# Nanobody substitutions at the surface of a DinB family protein

Target, a DinB family protein from Flavobacteriales: MPLLQQIEFLEKVIPSANKINLSVSDKRVDWHIDHSLKVIIYTSKALIASNPEDYKWKFNKWRFIIFIKGSFPRGKAKAPKRVTPKEIITTTEIQEQLAEAKELVINLKNLPKKSNFEHPIFGMLKRDKSITFIGMHTQHHINIINDILKV

Starting nanobody (VHH): QVQLQESGGGLVQPGGSLRLSCAASGLTDRIILMGWFRQAPGKEREFVAMINWKSGATDYADSVKGRFTISRDNGKNTVYLQMDSLKPEDTAVYYCAADTGDEDIYSGTNPLDSWGQGTQVTVSS

Predicted complex (target, then binder):
């Protein structure tokens, strides 16, 4: 699913923001929406601010495994503080992040190819890998949201 | 436990070719990655090439792209490194490595879990 369509899906499920299904996730739908948007925005801003000359490739085993698989395993991972939703998540805050995420992502492909983002597990990712990362991460949370709402 | 045995190292002239082999034994049915690293005297060990065992996808260090080819033998637990257009800078001990991917990805980055003892490749100047 293209990244803009994923953002539009997150917008479409806002009416279900307070739904939860503990057999699927210990977080409500609004947590998954907000976290996904924070990751999109943070990674996009890191790419825009990066210096392409700083990109240095290193082998990373989890990058190699996960990007070939094309999906993240579900688990009890903790989100880094900078992309962790607040305890109270307002619709206004989600709408502001949706607008910002849409604006940022429409021009990512126009960045230099060696624009880069440092991921804590996958290491330094250049432009196209970072876009793939955002897409995989957002799809992971979309799949969780869909499973929450199927009940 | 996985045990790794390298072979095929030796002395070669610049521009020459060598083919390294690495055979895995022991608990091999869980292997998901195999590949090669190298270490020159006084330098850090560096990545050369890796193959994803199931998908066949490969990755290479920039310094060897277009010259080295990693491959696997169907039906055996063996990986190969075809090294063409060898340069004096390729002189190193070459180590085979393998991983089963048993660690939890969310607990952090871990090194590859099995290593061979190494084979010497020397490219004379």

The site centres on the target's helical residues Lys61, Trp62, Phe64, Ile65 and Ile68. The nanobody's CDR1 lies against this helix, its framework and CDR2 cover target Trp57, Phe59 and Phe64, and CDR3 reaches loops bearing target Pro73, Ala77 and Ile121.

All structures and binding outcomes are computed by a model, not measured. Numbering is sequential along each chain, rather than by an antibody scheme. Each variant is built on and compared with the current lead, initially the starting nanobody.

## CDR2 and the CDR3 loop

The variant with S55T, T58S and I105R is a poorer predicted binder. Binder Ser55 and Thr58 only graze the target, whereas Ile105 sits among target Trp62, Ile66, Pro73, Ile121 and Phe122. A charge may suit that nonpolar patch poorly, but the variant has no reliable pose to confirm this.

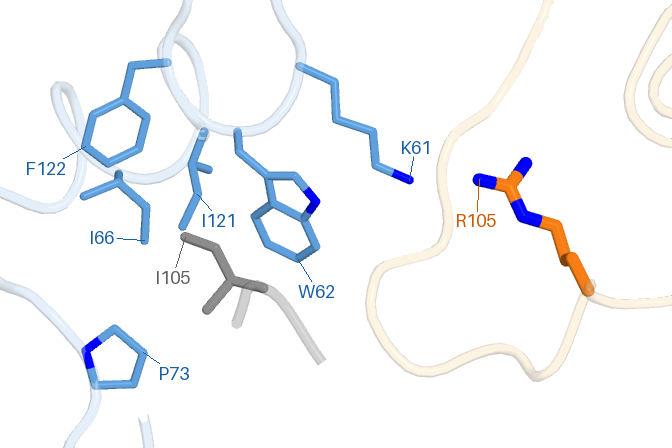
I105R on the earlier pose near target Trp62, Pro73 and Ile121, with the old side chain gray, the new one orange and target residues blue. Here and below, any dashes link polar atoms that lie close in one sampled model; the text follows the consensus of the predictions, so the two can differ.

A57S with Y106E scores below the current lead. Binder Ala57 contacts target Ile68, while Tyr106 rests on target Pro73, Ala77 and Ile121 and hydrogen-bonds to the Pro73 backbone. Both replacements are more polar, though the uncertain pose leaves the cause open.

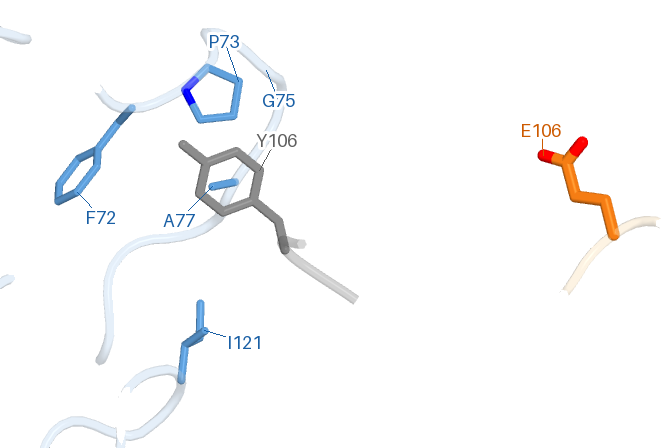
Y106E on the earlier pose, near target Pro73, Ala77 and Ile121.

Together, N52W and T58V are predicted to be deleterious. Binder Asn52 already lies against target Phe64 and Ile68, so tryptophan may crowd them. The model cannot place this variant with confidence.

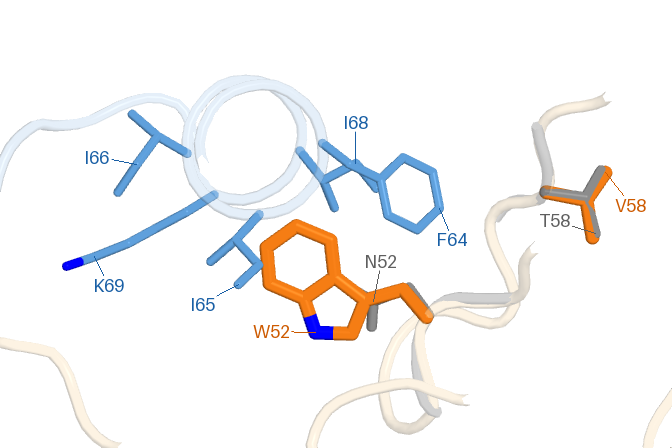
N52W and T58V on the earlier pose, near target Phe64 and Ile68.

Combining G108E with L112V makes binding less likely, by the model. Binder Gly108 has no stable contact to lose, and shortening Leu112 could reduce its packing on target Lys61. Again, no dependable pose emerges.

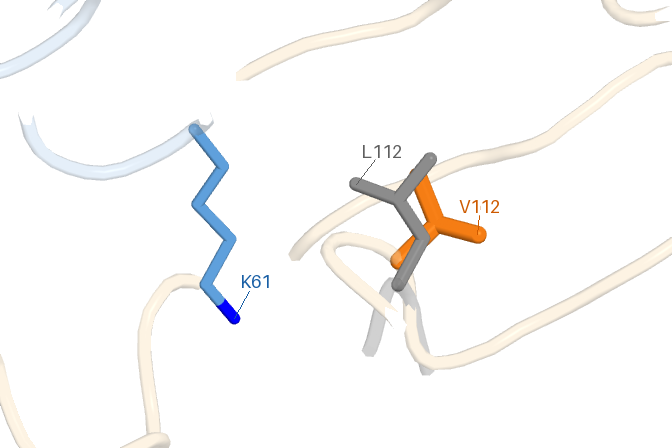
L112V on the earlier pose, beside target Lys61.

G108R with T109N gives a far better predicted binder and becomes the current lead. Unlike glycine, binder Arg108 reaches the target, hydrogen-bonding to the His119 backbone and packing on Pro120. Binder Asn109 gives up threonine's slight touch on target Trp62.

Elsewhere, binder Glu103 switches its salt bridge from target Lys61 to Lys69, Asp104 pairs with target Lys76, and Ile105 leaves target Trp62 and Ile66. The gain may reflect this wider repositioning of CDR3, and neither substitution is tested alone.

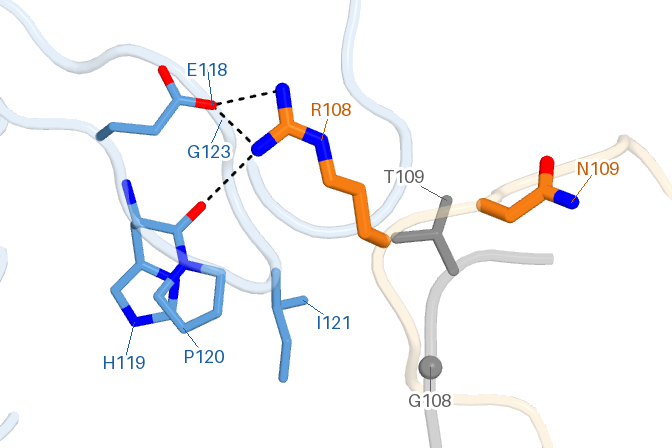
G108R and T109N near target His119 and Pro120, with the old binder laid onto the new pose.

R108P paired with N110K scores far below the current lead. Binder Pro108 contacts target Ile121 but cannot supply arginine's hydrogen bond. Binder Lys110 loses asparagine's hydrogen bond to target Trp62 and only brushes the like-charged target Lys61. These losses plausibly contribute, as may that of the salt bridge from binder Glu103 to target Lys69.

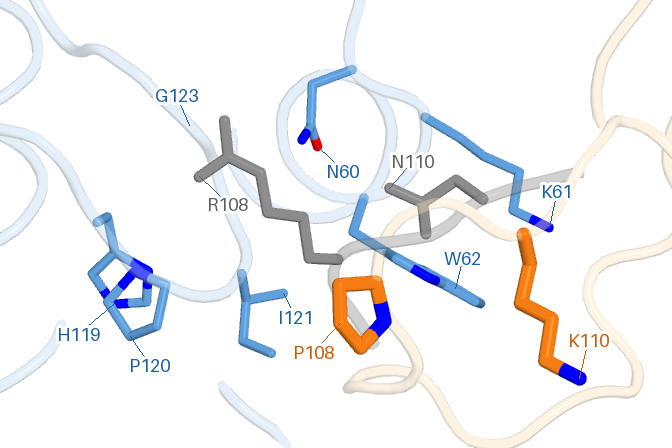
R108P and N110K near target Lys61, Trp62, His119 and Ile121.

## The aromatic patch and the region around target Trp62

D59V, in CDR2, is predicted to be beneficial and is carried forward. In the current lead, binder Asp59 contacts only target Phe64, whereas valine packs against target Trp57, Phe59 and Phe64. A compact hydrocarbon side chain probably suits these rings better than a carboxylate, which is costly to remove from water.

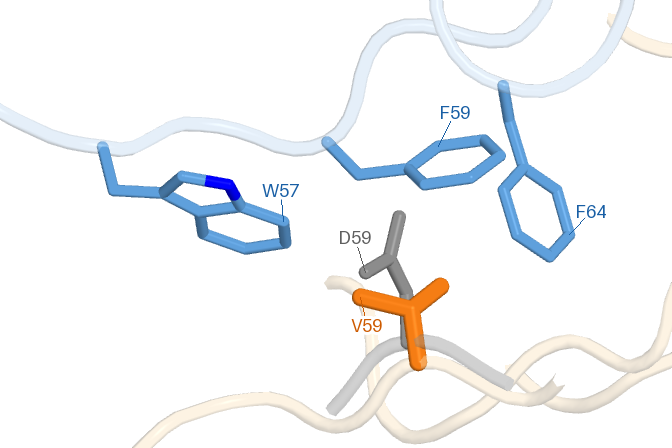
D59V beside target Trp57, Phe59 and Phe64.

With N52H, R108W and P111E, the nanobody is more likely to bind, by the model, and this variant becomes the current lead. Binder His52 retains asparagine's contacts with target Phe64 and Ile68, and Glu111 retains proline's backbone hydrogen bond to target Lys61. Binder Arg108, by now paired with target Glu118 and resting on Pro120, gives way to a tryptophan that packs on target Trp62, Ala77 and Ile121.

Binder Asn109 and Asn110 also gain hydrogen bonds around target Lys61 and Trp62, while the salt bridges to target Lys69 and Lys76 disappear. Nonpolar burial and backbone pairing seem to outweigh those charge pairs, although no single substitution can be credited.

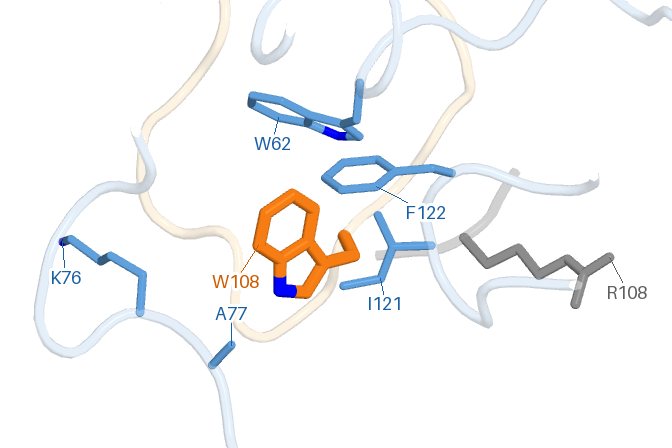
R108W near target Trp62, Ala77 and Ile121, with the old binder laid onto the new pose.

The combination of V59D, Y106E and W108G is a poorer predicted binder. Binder Asp59 misses target Phe59, Gly108 forfeits all of tryptophan's packing, and position 106 shifts from target Lys76 to Ala77. The result is consistent with the earlier preference for valine at 59.

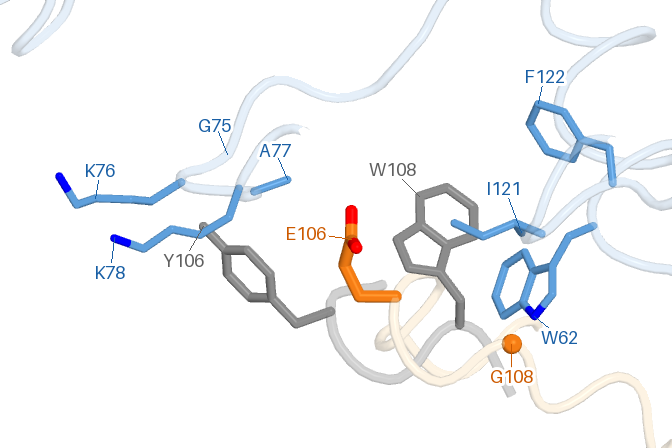
W108G and Y106E near target Trp62, Lys76, Ala77 and Ile121.

V59W alone scores below the current lead. The larger side chain still contacts target Trp57 and Phe64 but loses Phe59, and binder Asn110 loses hydrogen bonds to the backbone of target Trp62 and Ile121. Both aspartate and tryptophan miss target Phe59, suggesting that fit matters here as well as hydrophobicity.

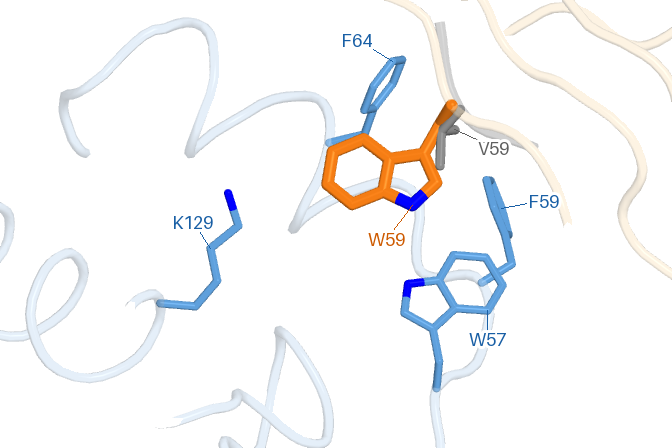
V59W beside target Trp57, Phe59 and Phe64.

## Contacts along the helix and its flanking loops

S55R, T58I and I105L are jointly predicted to be neutral, so the current lead stays. Binder Arg55 turns serine's marginal contact with target Ile68 into packing and a backbone hydrogen bond, while position 58 remains peripheral. Binder Leu105 loses isoleucine's hold on target Trp62 and Pro73 and only skims Lys76. The gains and losses may cancel.

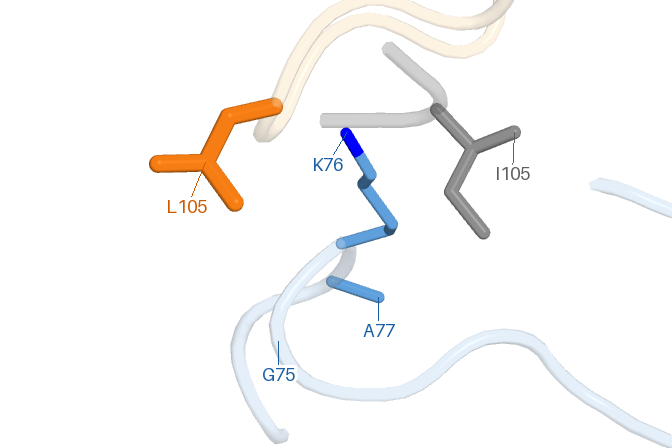
I105L near target Lys76 and Ala77, with the old binder laid onto the new pose.

A variant carrying M50L, Y106N and N110D is far less likely to bind, by the model. Binder Leu50 keeps target Phe59 but loses Phe64, and Asn106 no longer reaches target Lys76. Binder Asp110 keeps the hydrogen bond to the backbone of target Lys61 but loses those to Trp62 and Ile121. Aspartate lacks asparagine's side-chain donor, which may explain part of the drop.

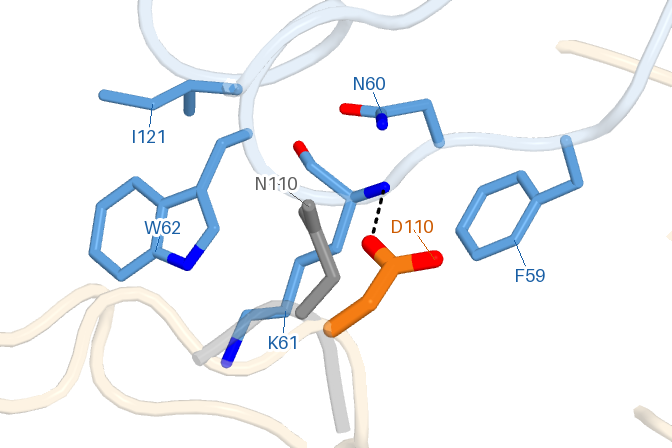
N110D near target Asn60, Lys61, Trp62 and Ile121.

E103D scores level with the current lead and is not retained. Binder Glu103 now only grazes target Lys76, so the shorter aspartate, which makes no lasting contact, probably has little to lose.

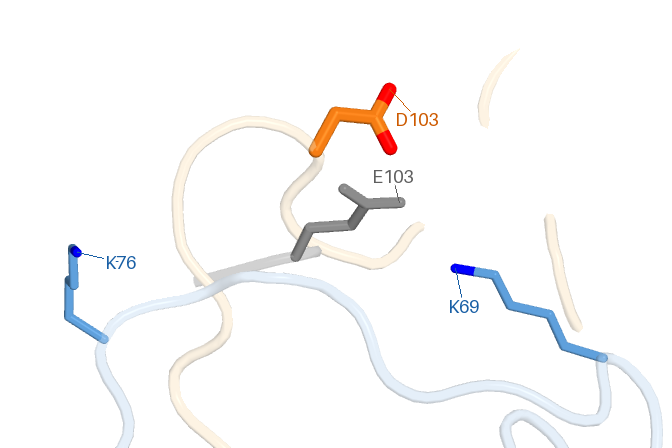
E103D near target Lys69 and Lys76.

L33V with Y106E leaves predicted binding about unchanged, and neither is adopted. Binder Val33 contacts target Phe64 and Ile65 as leucine does, while Glu106 loses most of tyrosine's contact with target Lys76. Tyrosine thus appears dispensable in this lead, where it no longer occupies its original site by target Pro73 and Ile121.

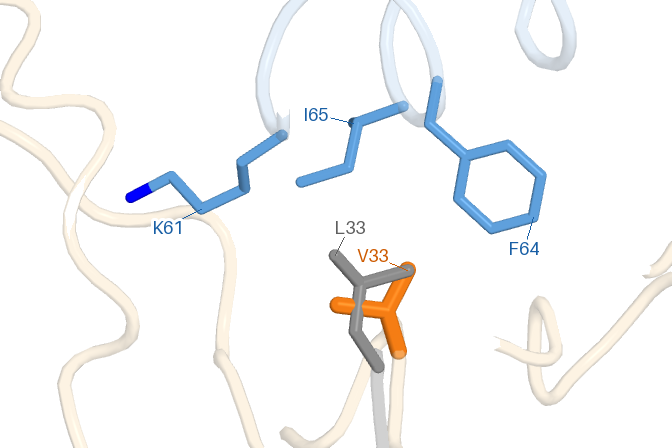
L33V near target Lys61, Phe64 and Ile65.

L33I is predicted to be neutral, and leucine stays. Isoleucine preserves the packing on target Phe64 and Ile65, so this CDR1 position seems to accept any of these branched aliphatic residues.

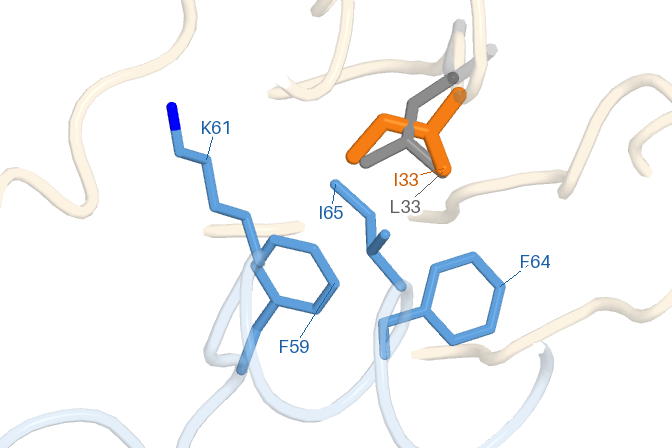
L33I near target Lys61, Phe64 and Ile65.

Introducing D99W, W108L and E111Y yields a poorer predicted binder. Binder Trp99 still contacts target Lys61 but cannot form aspartate's salt bridge, although binder Asp113 now supplies one. Binder Leu108 keeps target Trp62 but loses Ala77 and Ile121, and Tyr111 trades a backbone hydrogen bond to target Lys61 for packing on Trp62. Binder Asn109 and Asn110 also lose hydrogen bonds, suggesting that the loop is less well seated.

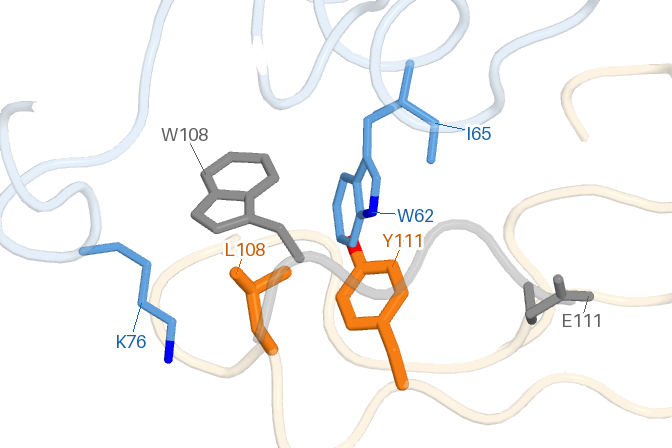
W108L and E111Y near target Trp62 and Lys76, with the old binder laid onto the new pose.

G101S, E103Q and N109Q together score about the same as the current lead and are not kept. Binder Ser101 adds a hydrogen bond to target Lys61 and firmer contact with Trp62, with no evident benefit, while Gln103 loses a marginal touch on target Lys76. Binder Gln109 retains the bonds to target Lys61 and Trp62, presumably because they use its backbone.

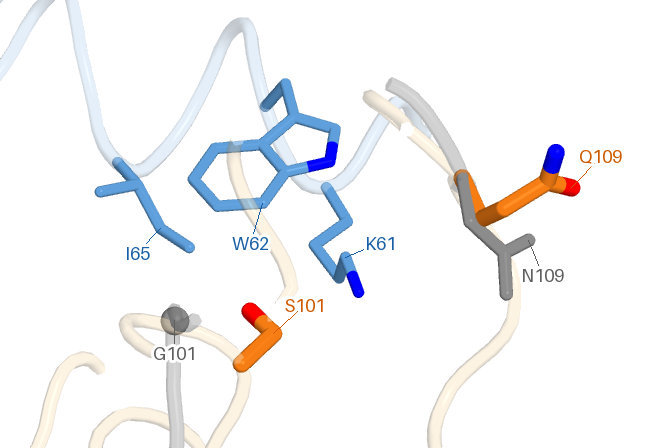
N109Q and G101S near target Lys61, Trp62 and Ile65.

## The interface as a whole

The best design carries N52H, D59V, G108W, T109N and P111E relative to the start. It is a far better predicted binder, with a confidently modelled interface.

Final nanobody: QVQLQESGGGLVQPGGSLRLSCAASGLTDRIILMGWFRQAPGKEREFVAMIHWKSGATVYADSVKGRFTISRDNGKNTVYLQMDSLKPEDTAVYYCAADTGDEDIYSWNNELDSWGQGTQVTVSS

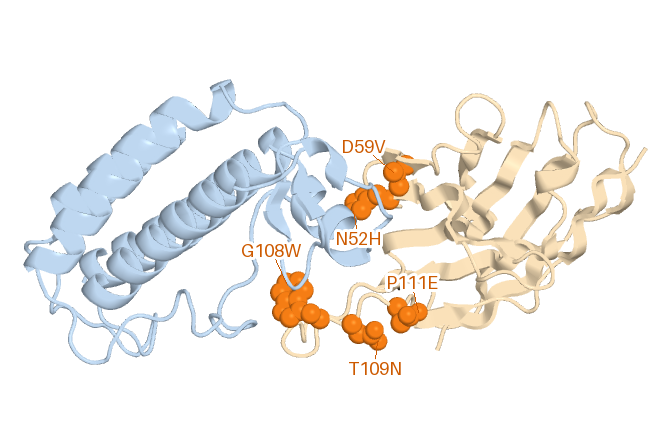
The final complex, with the target pale blue, the binder pale orange and side chains that differ from the start as orange spheres.

The predictions favor close nonpolar packing over target Trp57, Phe59 and Phe64, supplied by binder Phe37, Phe47, Met50 and Val59. The evidence is clearest at position 59, where valine outperforms both aspartate and tryptophan. Along the helix, binder Ile32, a branched aliphatic residue at 33 and His52 cover target Phe64, Ile65 and Ile68.

In CDR3, the predictions favor a large aromatic at 108 spanning target Trp62, Ala77 and Ile121. Binder residues 109 to 111 hydrogen-bond around target Lys61 and Trp62, with Asn110 also reaching the Ile121 backbone, and binder Asp99 pairs with target Lys61. These preferences rest on combined substitutions and are less certain. Binder positions 103 and 106 appear tolerant in the final design.

The model argues against aspartate or tryptophan at 59 and, more tentatively, against shrinking Trp108 or replacing Asn110 with a charged residue.